The target is the cAMP-binding domain of a CRP-like protein, or of a regulatory subunit of cAMP-dependent protein kinases, from Bacteroidota: MYDLLIGNIKELVPITEDESKLIQKSFEPVYLKKKQFLLQSGEYSNHMRFISQGCVKLYSIDELGAEHILQFGIGGWWINDLYAYLTQKPATFFIQAITPSTVLQIHRDRLNELFDKIHRLDRFFRIKTQNGYVALQERTINSMSQSAEQRYLDFLGRYRDIEQQIPQYMLASYLGVTPEHLSAIRKNIRDY
The binder is a 64-residue minibinder, and the first parent sequence is: MEKISKSMYRIMQVAYELIKQQIEIIEKYAPKDNPQGKTQLERLRKQLPGFEEVLKEQEKARKQ

Predicted structure:
């Protein structure tokens, strides 16, 4: 349950065995059935969240009722409405399970206490935040300079496990194309 | 109003600077009728004042 969380932290900062135990005690599991919400627009986001297992989406709904998927998440990933968490203003996004999922979360007050005991976690979360925004920047730039086919190929190269777990209309939404257009792209690529 | 932790303040500063950079990139390089760029820009522009407000309040609290 906690192996992915501890491994993810250890990739960026050293932690001792005692610190690892303290981190594990500080995170609580949340179990989600398919379509169950972890966060809904308008709620306050009081937790940092790490996906231990499953697949989730972070998305908003526009005035016409269309979903705009900002991010998918699978095991080993952090996911949050970070704006809402940091500013303590109401969430503008939903976090919802696509498949049955286990999410490890820590309340913001408990995380602050943990920073006092494990100072290097402050650096870990700063790096994770920076890397998350850099990845979003790269995705945005690529969307302005690449064809829909190239964006799909880049997605497969990075996120094949997600592609296998989500309906195609969600992937179309994420890539900024119609489902029909995505279907044509997939057919063209798969036949070779 | 309340001082947030030093760690959260630093994380918020990083997020704020990265959001500003993203807005500048989209404004400079996105074609005007690119739907993804437009959606991202609208989202980021909505978030920026919230970050600015909270950071400004935290700066005042930390100088006192």
């Amino acid at each position: 349950m906690y192996d992915l969380l501890i491994g993810n932290i250890k990739e960026l900062v050293p932690i001792t065995e005692d610190e690892s135990k303290l981190i594990q005690k500080s995170f609580e599991p949340v179990y989600l059935k398919k379509k169950q919400f972890l966060l809904q627009s308008g709620e306050y986001s009081n937790h940092m969240r790490f996906i231990s297992q499953g697949c989730v989406k972070l998305y908003s709904i526009d005035e016409l009722g269309a979903e705009h998927i900002l991010q998918f998440g699978i095991g080993g990933w952090w996911i949050n409405d970070l704006y809402a968490y940091l500013t303590q203003k109401p969430a503008t996004f939903f976090i919802q399970a696509i498949t049955p999922s286990t999410v490890l979360q820590i309340h913001r007050d408990r995380l602050n206490e943990l920073f006092d005991k494990i100072h290097r976690l402050d650096r870990f979360f700063r790096i994770k935040t920076q890397n998350g925004y850099v990845a979003l920047q790269e995705r945005t730039i690529n969307s302005m300079s690449q064809s829909a086919e190239q964006r799909y190929l880049d997605f497969l190269g990075r996120y094949r496990d997600i592609e296998q777990q989500i309906p195609q209309y969600m992937l179309a939404s994420y890539l900024g194309v119609t489902p029909e257009h995505l279907s044509a792209i997939r057919k063209n690529i798969r036949d070779y | 109003m309340e001082k947030i932790s030093k760690s959260m303040y630093r994380i918020m500063q990083v997020a704020y600077e990265l959001i500003k950079q993203q807005i500048e990139i989209i404004e400079k390089y996105a074609p005007k009728d690119n739907p993804q760029g437009k959606t991202q820009l609208e989202r980021l522009r909505k978030q920026l004042p919230g970050f600015e407000e909270v950071l400004k309040e935290q700066e005042k609290a930390r100088k006192q």

Everything said here about structure and binding is computed; none of it has been measured in a laboratory.

The site on the target is built mostly from helices, with a few strand and loop residues at one edge. The binder lays two helices across it. Along the first, Ser7 and Met8 sit near the target's Phe115 and Asp122, Ile11 lies among Leu86, Phe125, Arg126 and Thr129, Leu18 and Ile19 meet Tyr133, and Ile25 and Ile26 reach Gln137, Thr140 and Ile141. Along the second, Arg43 lies over Leu70 and Phe93, Gln47 and Phe51 meet Tyr83, and Glu53 pairs with Lys89. The site is therefore mixed: greasy and aromatic patches, with charged residues of both signs among them.

Gln47, on the binder's second helix, rests against the target's Tyr83. What happens when the edit Q47M replaces its polar amide with a flexible, greasy side chain? The mutant ranks far worse, and the parent sequence stays as it is. The model gives no trustworthy placement for Met47, so there are no new contacts to read. One inference is that this position wants a polar side chain, which Met is not.

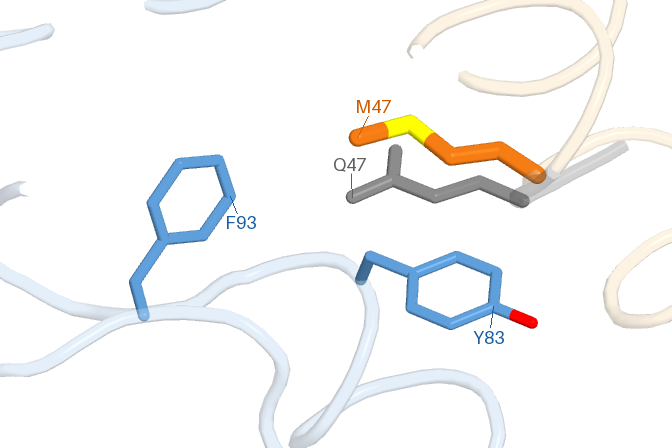
Close-up of Q47M, with the old side chain in gray, the new one in orange and the target's Tyr83 and Phe93 in blue. In every panel, a dashed line is a polar contact in that particular model; the text follows the consensus of the predictions, so the two can differ.

Gln40, a little earlier on the same helix, makes only slight contact with the target's Leu70, Leu136, Arg139 and Thr140. Does Q40M, which offers a greasier surface, improve on that? The calculation disfavors it, and the parent sequence is kept. Yet Met40 does settle against Leu136 and Thr140, and the binder's Ile26 gains contact with Met144. Against this, the binder's Arg43 loses its contact with Leu70, which may be part of the cost, though the contacts alone don't settle the matter.

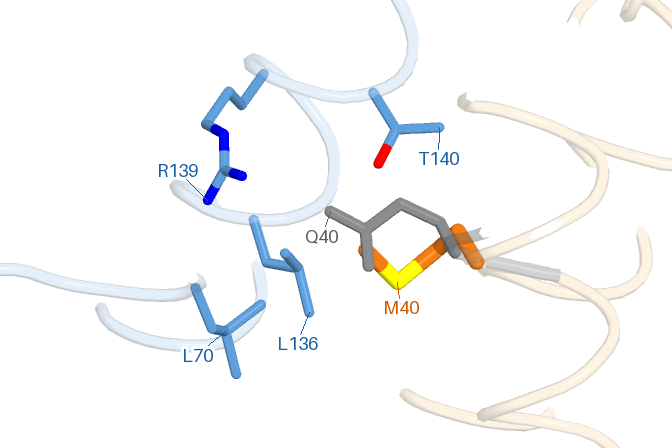
Close-up of Q40M, with the target's Leu70, Leu136, Arg139 and Thr140.

On the first helix, Gln22 lies against the target's Gln137. Would a large aromatic ring with a hydroxyl, as in Q22Y, make better use of the space? It is expected to hurt binding, so the edit is dropped. This happens even though Tyr22 touches more of the target: Leu136, Gln137 and Thr140, with hydrogen bonds to Thr140 and to the backbone of Leu136. Ile26 also reaches Met144, while the binder's Gln36 loses its hydrogen bond to the backbone of Tyr174. Tyr is much bulkier than Gln, and its size may cost more than the added contacts return.

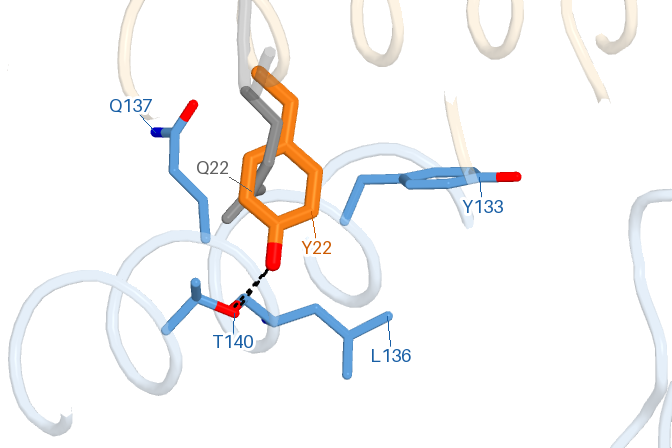
Close-up of Q22Y, with the target's Tyr133, Leu136, Gln137 and Thr140.

Ile26, one turn further along, sits against the target's Thr140. Does I26F, a switch from a branched side chain to a flat ring, strengthen this end of the helix? The mutant is predicted to bind worse than the parent sequence, which carries on unchanged. Phe26 keeps Thr140 and adds Met144, so the listed contacts don't explain the loss. The larger ring may simply fit less well.

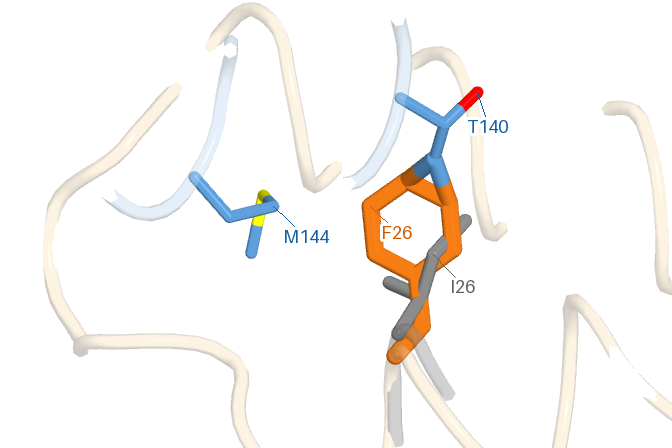
Close-up of I26F, with the target's Thr140 and Met144.

Now two edits arrive together. L18V trims a side chain that lies against the target's Gln130 and Tyr133, and E53L replaces the acid that forms a salt bridge with the target's Lys89. How does the pair fare? It ranks far worse, and neither edit is kept. Neither new side chain has a reliable modelled position. Losing the negative charge opposite Lys89 is a plausible cost, but the two edits are not tested apart here, so the blame can't be assigned.

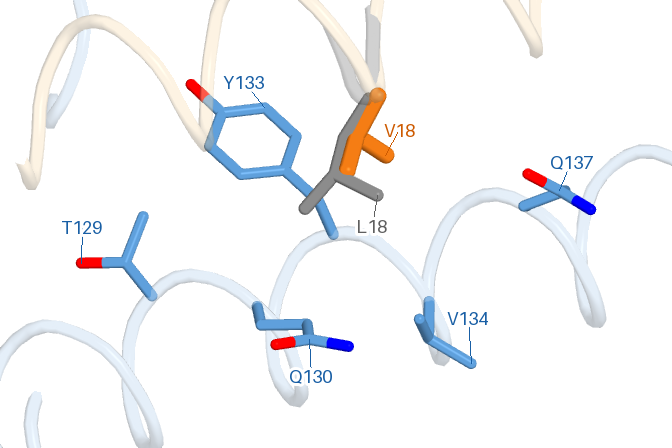
Close-up of L18V, with the target's Thr129, Gln130, Tyr133, Val134 and Gln137.

Ile25 lies against the target's Gln137 and Ile141. Can the longer, unbranched side chain of I25M do the same job? The calculation sees almost no difference, and the parent sequence stands. Met25 holds Ile141 but gives up Gln137. Elsewhere, Ile26 gains Met144 and Ser7 gains a hydrogen bond to the backbone of Asp122, while Ser5 loses Asn112 and Ser7 loses Phe115. Both side chains are greasy, which may be why the exchange is nearly neutral.

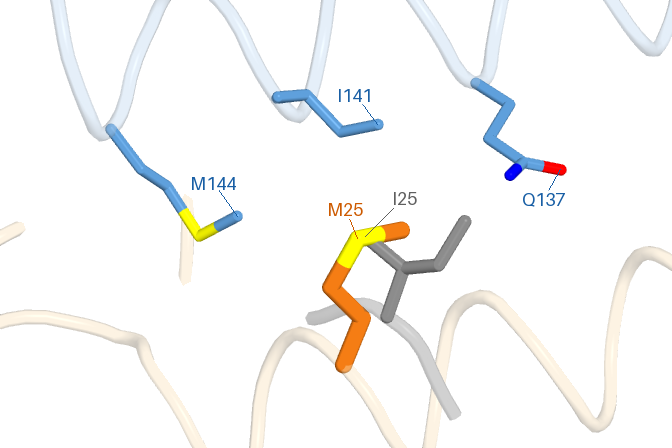
Close-up of I25M, with the target's Gln137, Ile141 and Met144.

Another pair: A15R puts a long, positively charged side chain where a small Ala rests against the target's Tyr133, and V54L enlarges a Val that lies against the target's Thr87. Is there room? The pair is strongly disfavored, and the parent sequence remains. Neither Arg15 nor Leu54 is placed with any confidence. Arg is far larger than Ala, so crowding on the first helix is a fair suspicion, but the result belongs to both edits and can't be divided.

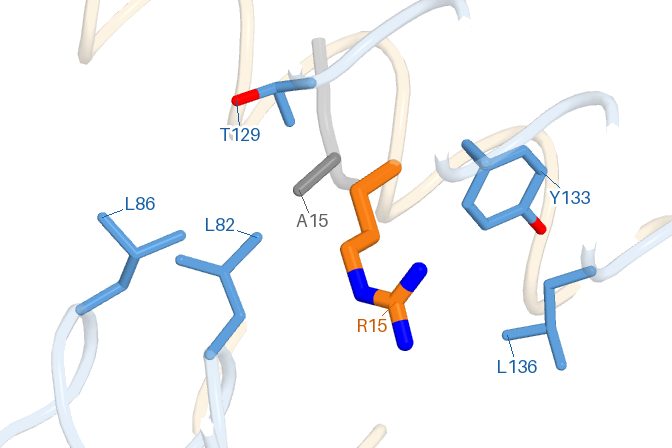
Close-up of A15R, with the target's Leu82, Leu86, Thr129, Tyr133 and Leu136.

Ile11 sits among the target's Leu86, Phe125, Arg126 and Thr129. Does it matter if I11L moves the branch point of this greasy side chain? Hardly: the mutant ranks about level with the parent sequence and doesn't replace it. Leu11 keeps Leu86, Arg126 and Thr129 and loses Phe125, while Gln36 loses its hydrogen bond to the backbone of Tyr174. Ile and Leu are equal in size and similar in greasiness, which fits a result this flat.

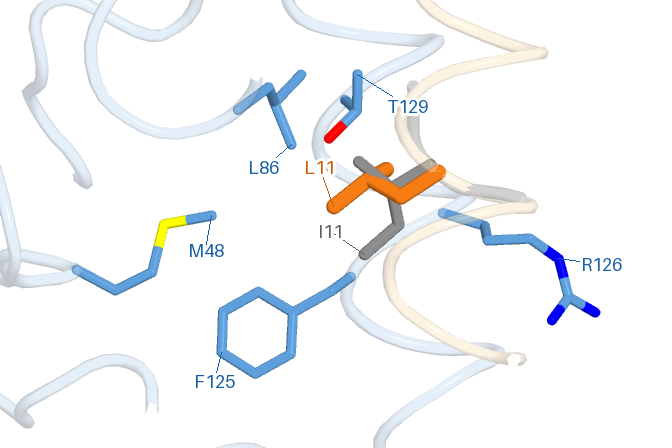
Close-up of I11L, with the target's Met48, Leu86, Phe125, Arg126 and Thr129.

Return to Leu18, which lies against the target's Gln130 and Tyr133. What if L18G removes the side chain altogether? This mutant ranks better, and it becomes the new parent sequence. Gly18 itself keeps only a faint contact with Tyr133. Nearby, the binder's Val14 now reaches Arg126 and Thr129, while Met8 loses Phe115 and Ile11 loses Leu86. Perhaps the missing bulk lets the helix settle differently against the target, but the contacts show gains and losses alike.

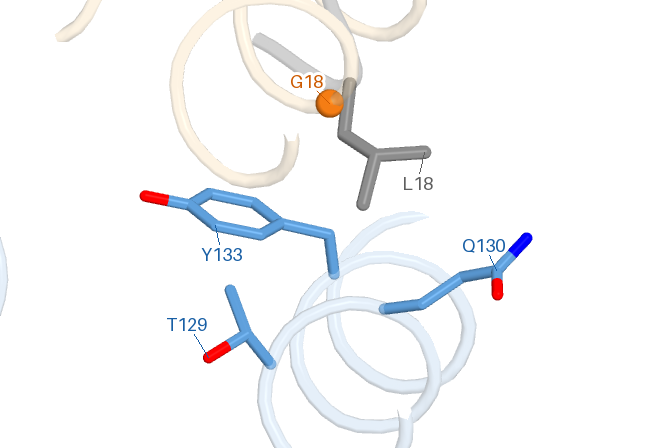
Close-up of L18G, with the target's Thr129, Gln130 and Tyr133.

In this new parent sequence, Arg43 on the second helix lies over the target's Leu70 and Phe93. Should a positive charge sit there, or does the uncharged R43M suit the spot more? The edit is expected to help, and it is carried forward together with L18G. Met43 rests against Ser60 and Thr92. On the first helix, Ile11 regains Leu86, and Gln21 and Gln22 form hydrogen bonds to Gln137, Gln22's being to its backbone. Ser5 loses its packing against Asn112, Ile26 loses Thr140 and Ala30 loses Met144. The likely reason is that the target residues around position 43 are uncharged and offer Arg no partner.

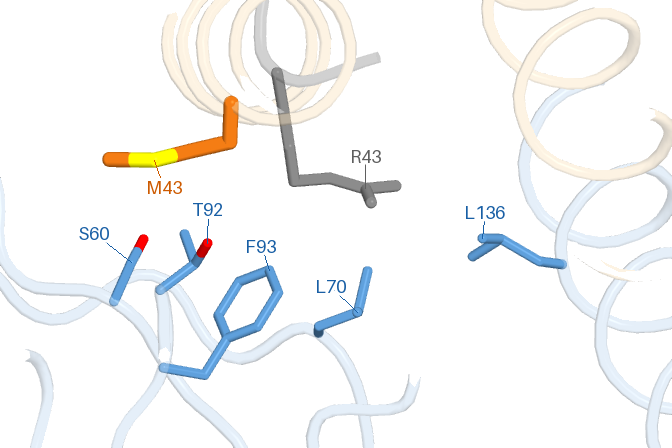
Close-up of R43M, with the target's Ser60, Leu70, Thr92, Phe93 and Leu136.

Two edits on the first helix come next. A15G shaves a methyl group from a residue that only grazes the target's Leu82, Leu86, Thr129 and Tyr133, and Y29M swaps an aromatic ring lying against the target's Met144 for a flexible chain. Do they help together? They are predicted to bind worse, and the parent sequence holds. Met29 keeps Met144 and adds Ile141, Ile26 touches Thr140 and Met144, and the binder's Asn34 gains a hydrogen bond to the backbone of Ser143. However, Gln21 loses its hydrogen bond to Gln137, and Gln22 loses those to Thr140 and the backbone of Gln137. Those lost polar contacts may account for the decline, though neither edit can be singled out.

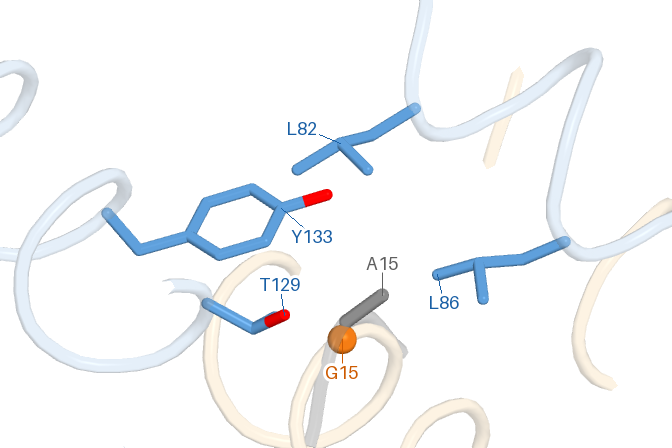
Close-up of A15G, with the target's Leu82, Leu86, Thr129 and Tyr133.

At the start of the first helix, Ser7 lies against the target's Phe115 and Asp122 and hydrogen-bonds to Asp122, while Met8 lies against Tyr85 and Leu86. What do S7P and M8E do in combination? The pair ranks better, and both edits join the parent sequence. Pro7 keeps Phe115 and Asp122 without the hydrogen bond. Glu8 turns to different partners, forming a salt bridge with Arg108 and a hydrogen bond to Asn112, and Gln36 gains a hydrogen bond to His68. A negative charge near Arg108 is a sensible source of the gain, but S7P is never tested alone, so its share is unknown.

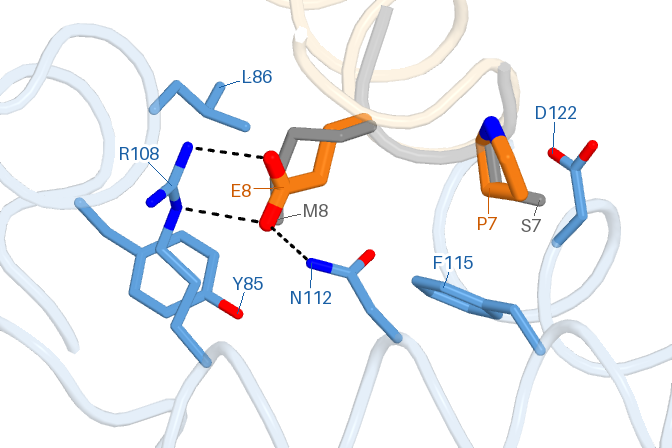
Close-up of M8E and S7P, with the target's Tyr85, Leu86, Arg108, Asn112, Phe115 and Asp122.

Gln47 now lies against the target's Tyr83 and also hydrogen-bonds to Thr92. Can the ring of Q47H take over both roles? It can, with no real change in rank, so the parent sequence is left alone. His47 keeps both contacts, though Gln36 loses His68 and Gln40 loses Leu70. Like Gln, His is polar and able to hydrogen-bond, which may be why it is tolerated.

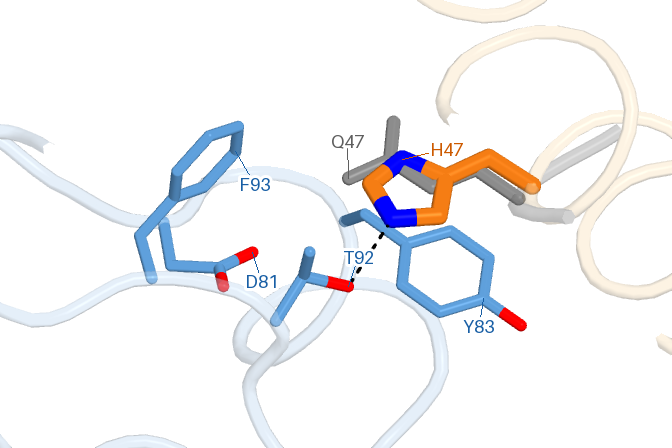
Close-up of Q47H, with the target's Asp81, Tyr83, Thr92 and Phe93.

Gln22 lies against the target's Leu136 and Gln137 and hydrogen-bonds to Thr140. Does Q22E, nearly the same shape but negatively charged, change the picture? The calculation calls it a near tie, and the parent sequence stays. Glu22 keeps every one of these contacts and also packs against Thr140. Ala30 gains Met144, Pro31 loses it, and Gln36 loses His68. The close match in size is a likely reason for so little change.

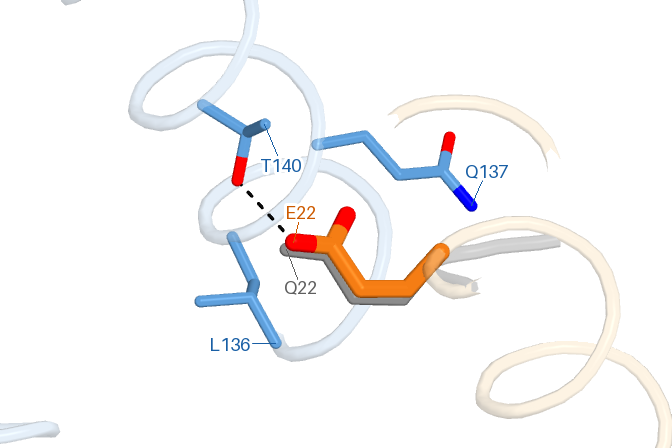
Close-up of Q22E, with the target's Leu136, Gln137 and Thr140.

Finally, Q47H returns alongside M1K, an edit at the binder's loose first residue, which has no lasting contact with the target. Does the added positive charge tip the balance? No: the double mutant is ranked on a par with the parent sequence and isn't adopted. Lys1 finds no steady partner either, and His47 again keeps Tyr83 and Thr92. Ala30 gains Met144, while Gln36 loses His68 and Gln40 loses Leu70. A residue that doesn't touch the target offers little for the calculation to reward.

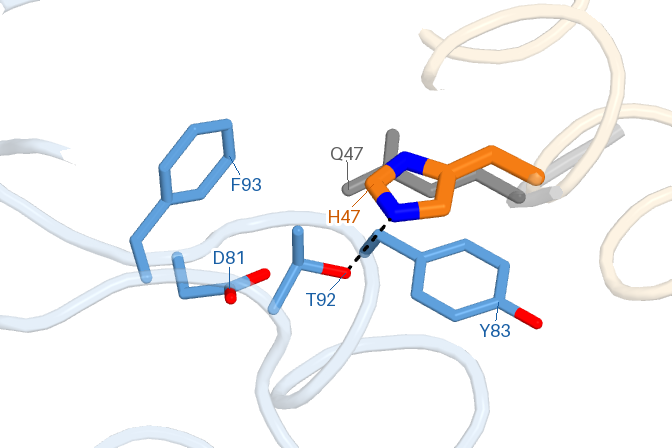
Close-up of Q47H, with the target's Asp81, Tyr83, Thr92 and Phe93.

The best design overall carries S7P, M8E, L18G and R43M, and it ranks far better than the starting sequence: MEKISKPEYRIMQVAYEGIKQQIEIIEKYAPKDNPQGKTQLEMLRKQLPGFEEVLKEQEKARKQ

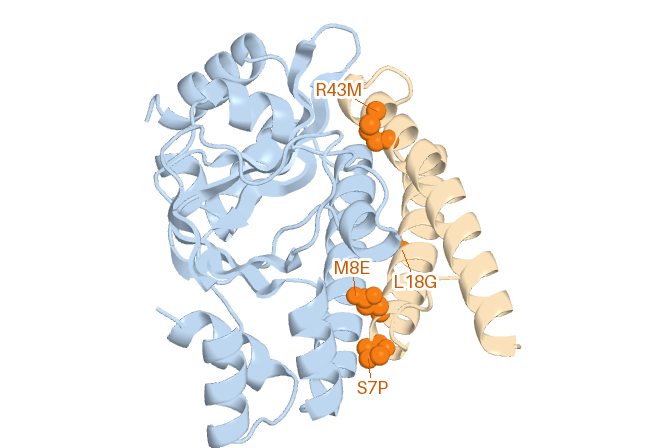
The whole final complex, with the target in pale blue, the binder in pale orange and the side chains that differ from the start as orange spheres.

What, then, does this target want from a binder? On the first helix, the predictions favor an acid at position 8, facing Arg108 and Asn112, with Pro at 7, though these two are only tested together. Position 11 wants a greasy side chain, and Ile and Leu serve about equally. Position 18 does better with Gly than with Leu; Val there is seen only in a failed pair. Position 22 suits a medium-sized polar residue, Gln or Glu, rather than the bulkier Tyr. Position 25 accepts Ile or Met, while Phe at 26 is disfavored.

On the second helix, the predictions favor uncharged Met over Arg at 43, and Gln over Met at 40. At 47, Gln or His does well beside Tyr83 and Thr92, whereas Met, tried in the starting sequence, fares badly. Glu53, with its salt bridge to Lys89, is a sensible residue to keep, although its loss is tested only alongside L18V.

The things to avoid follow from this: extra bulk at 22 and 26, a greasy side chain at 47 and, more tentatively, a large charged one at 15. More contacts don't guarantee a better prediction, since Q22Y, Q40M and I26F all add some and still rank worse.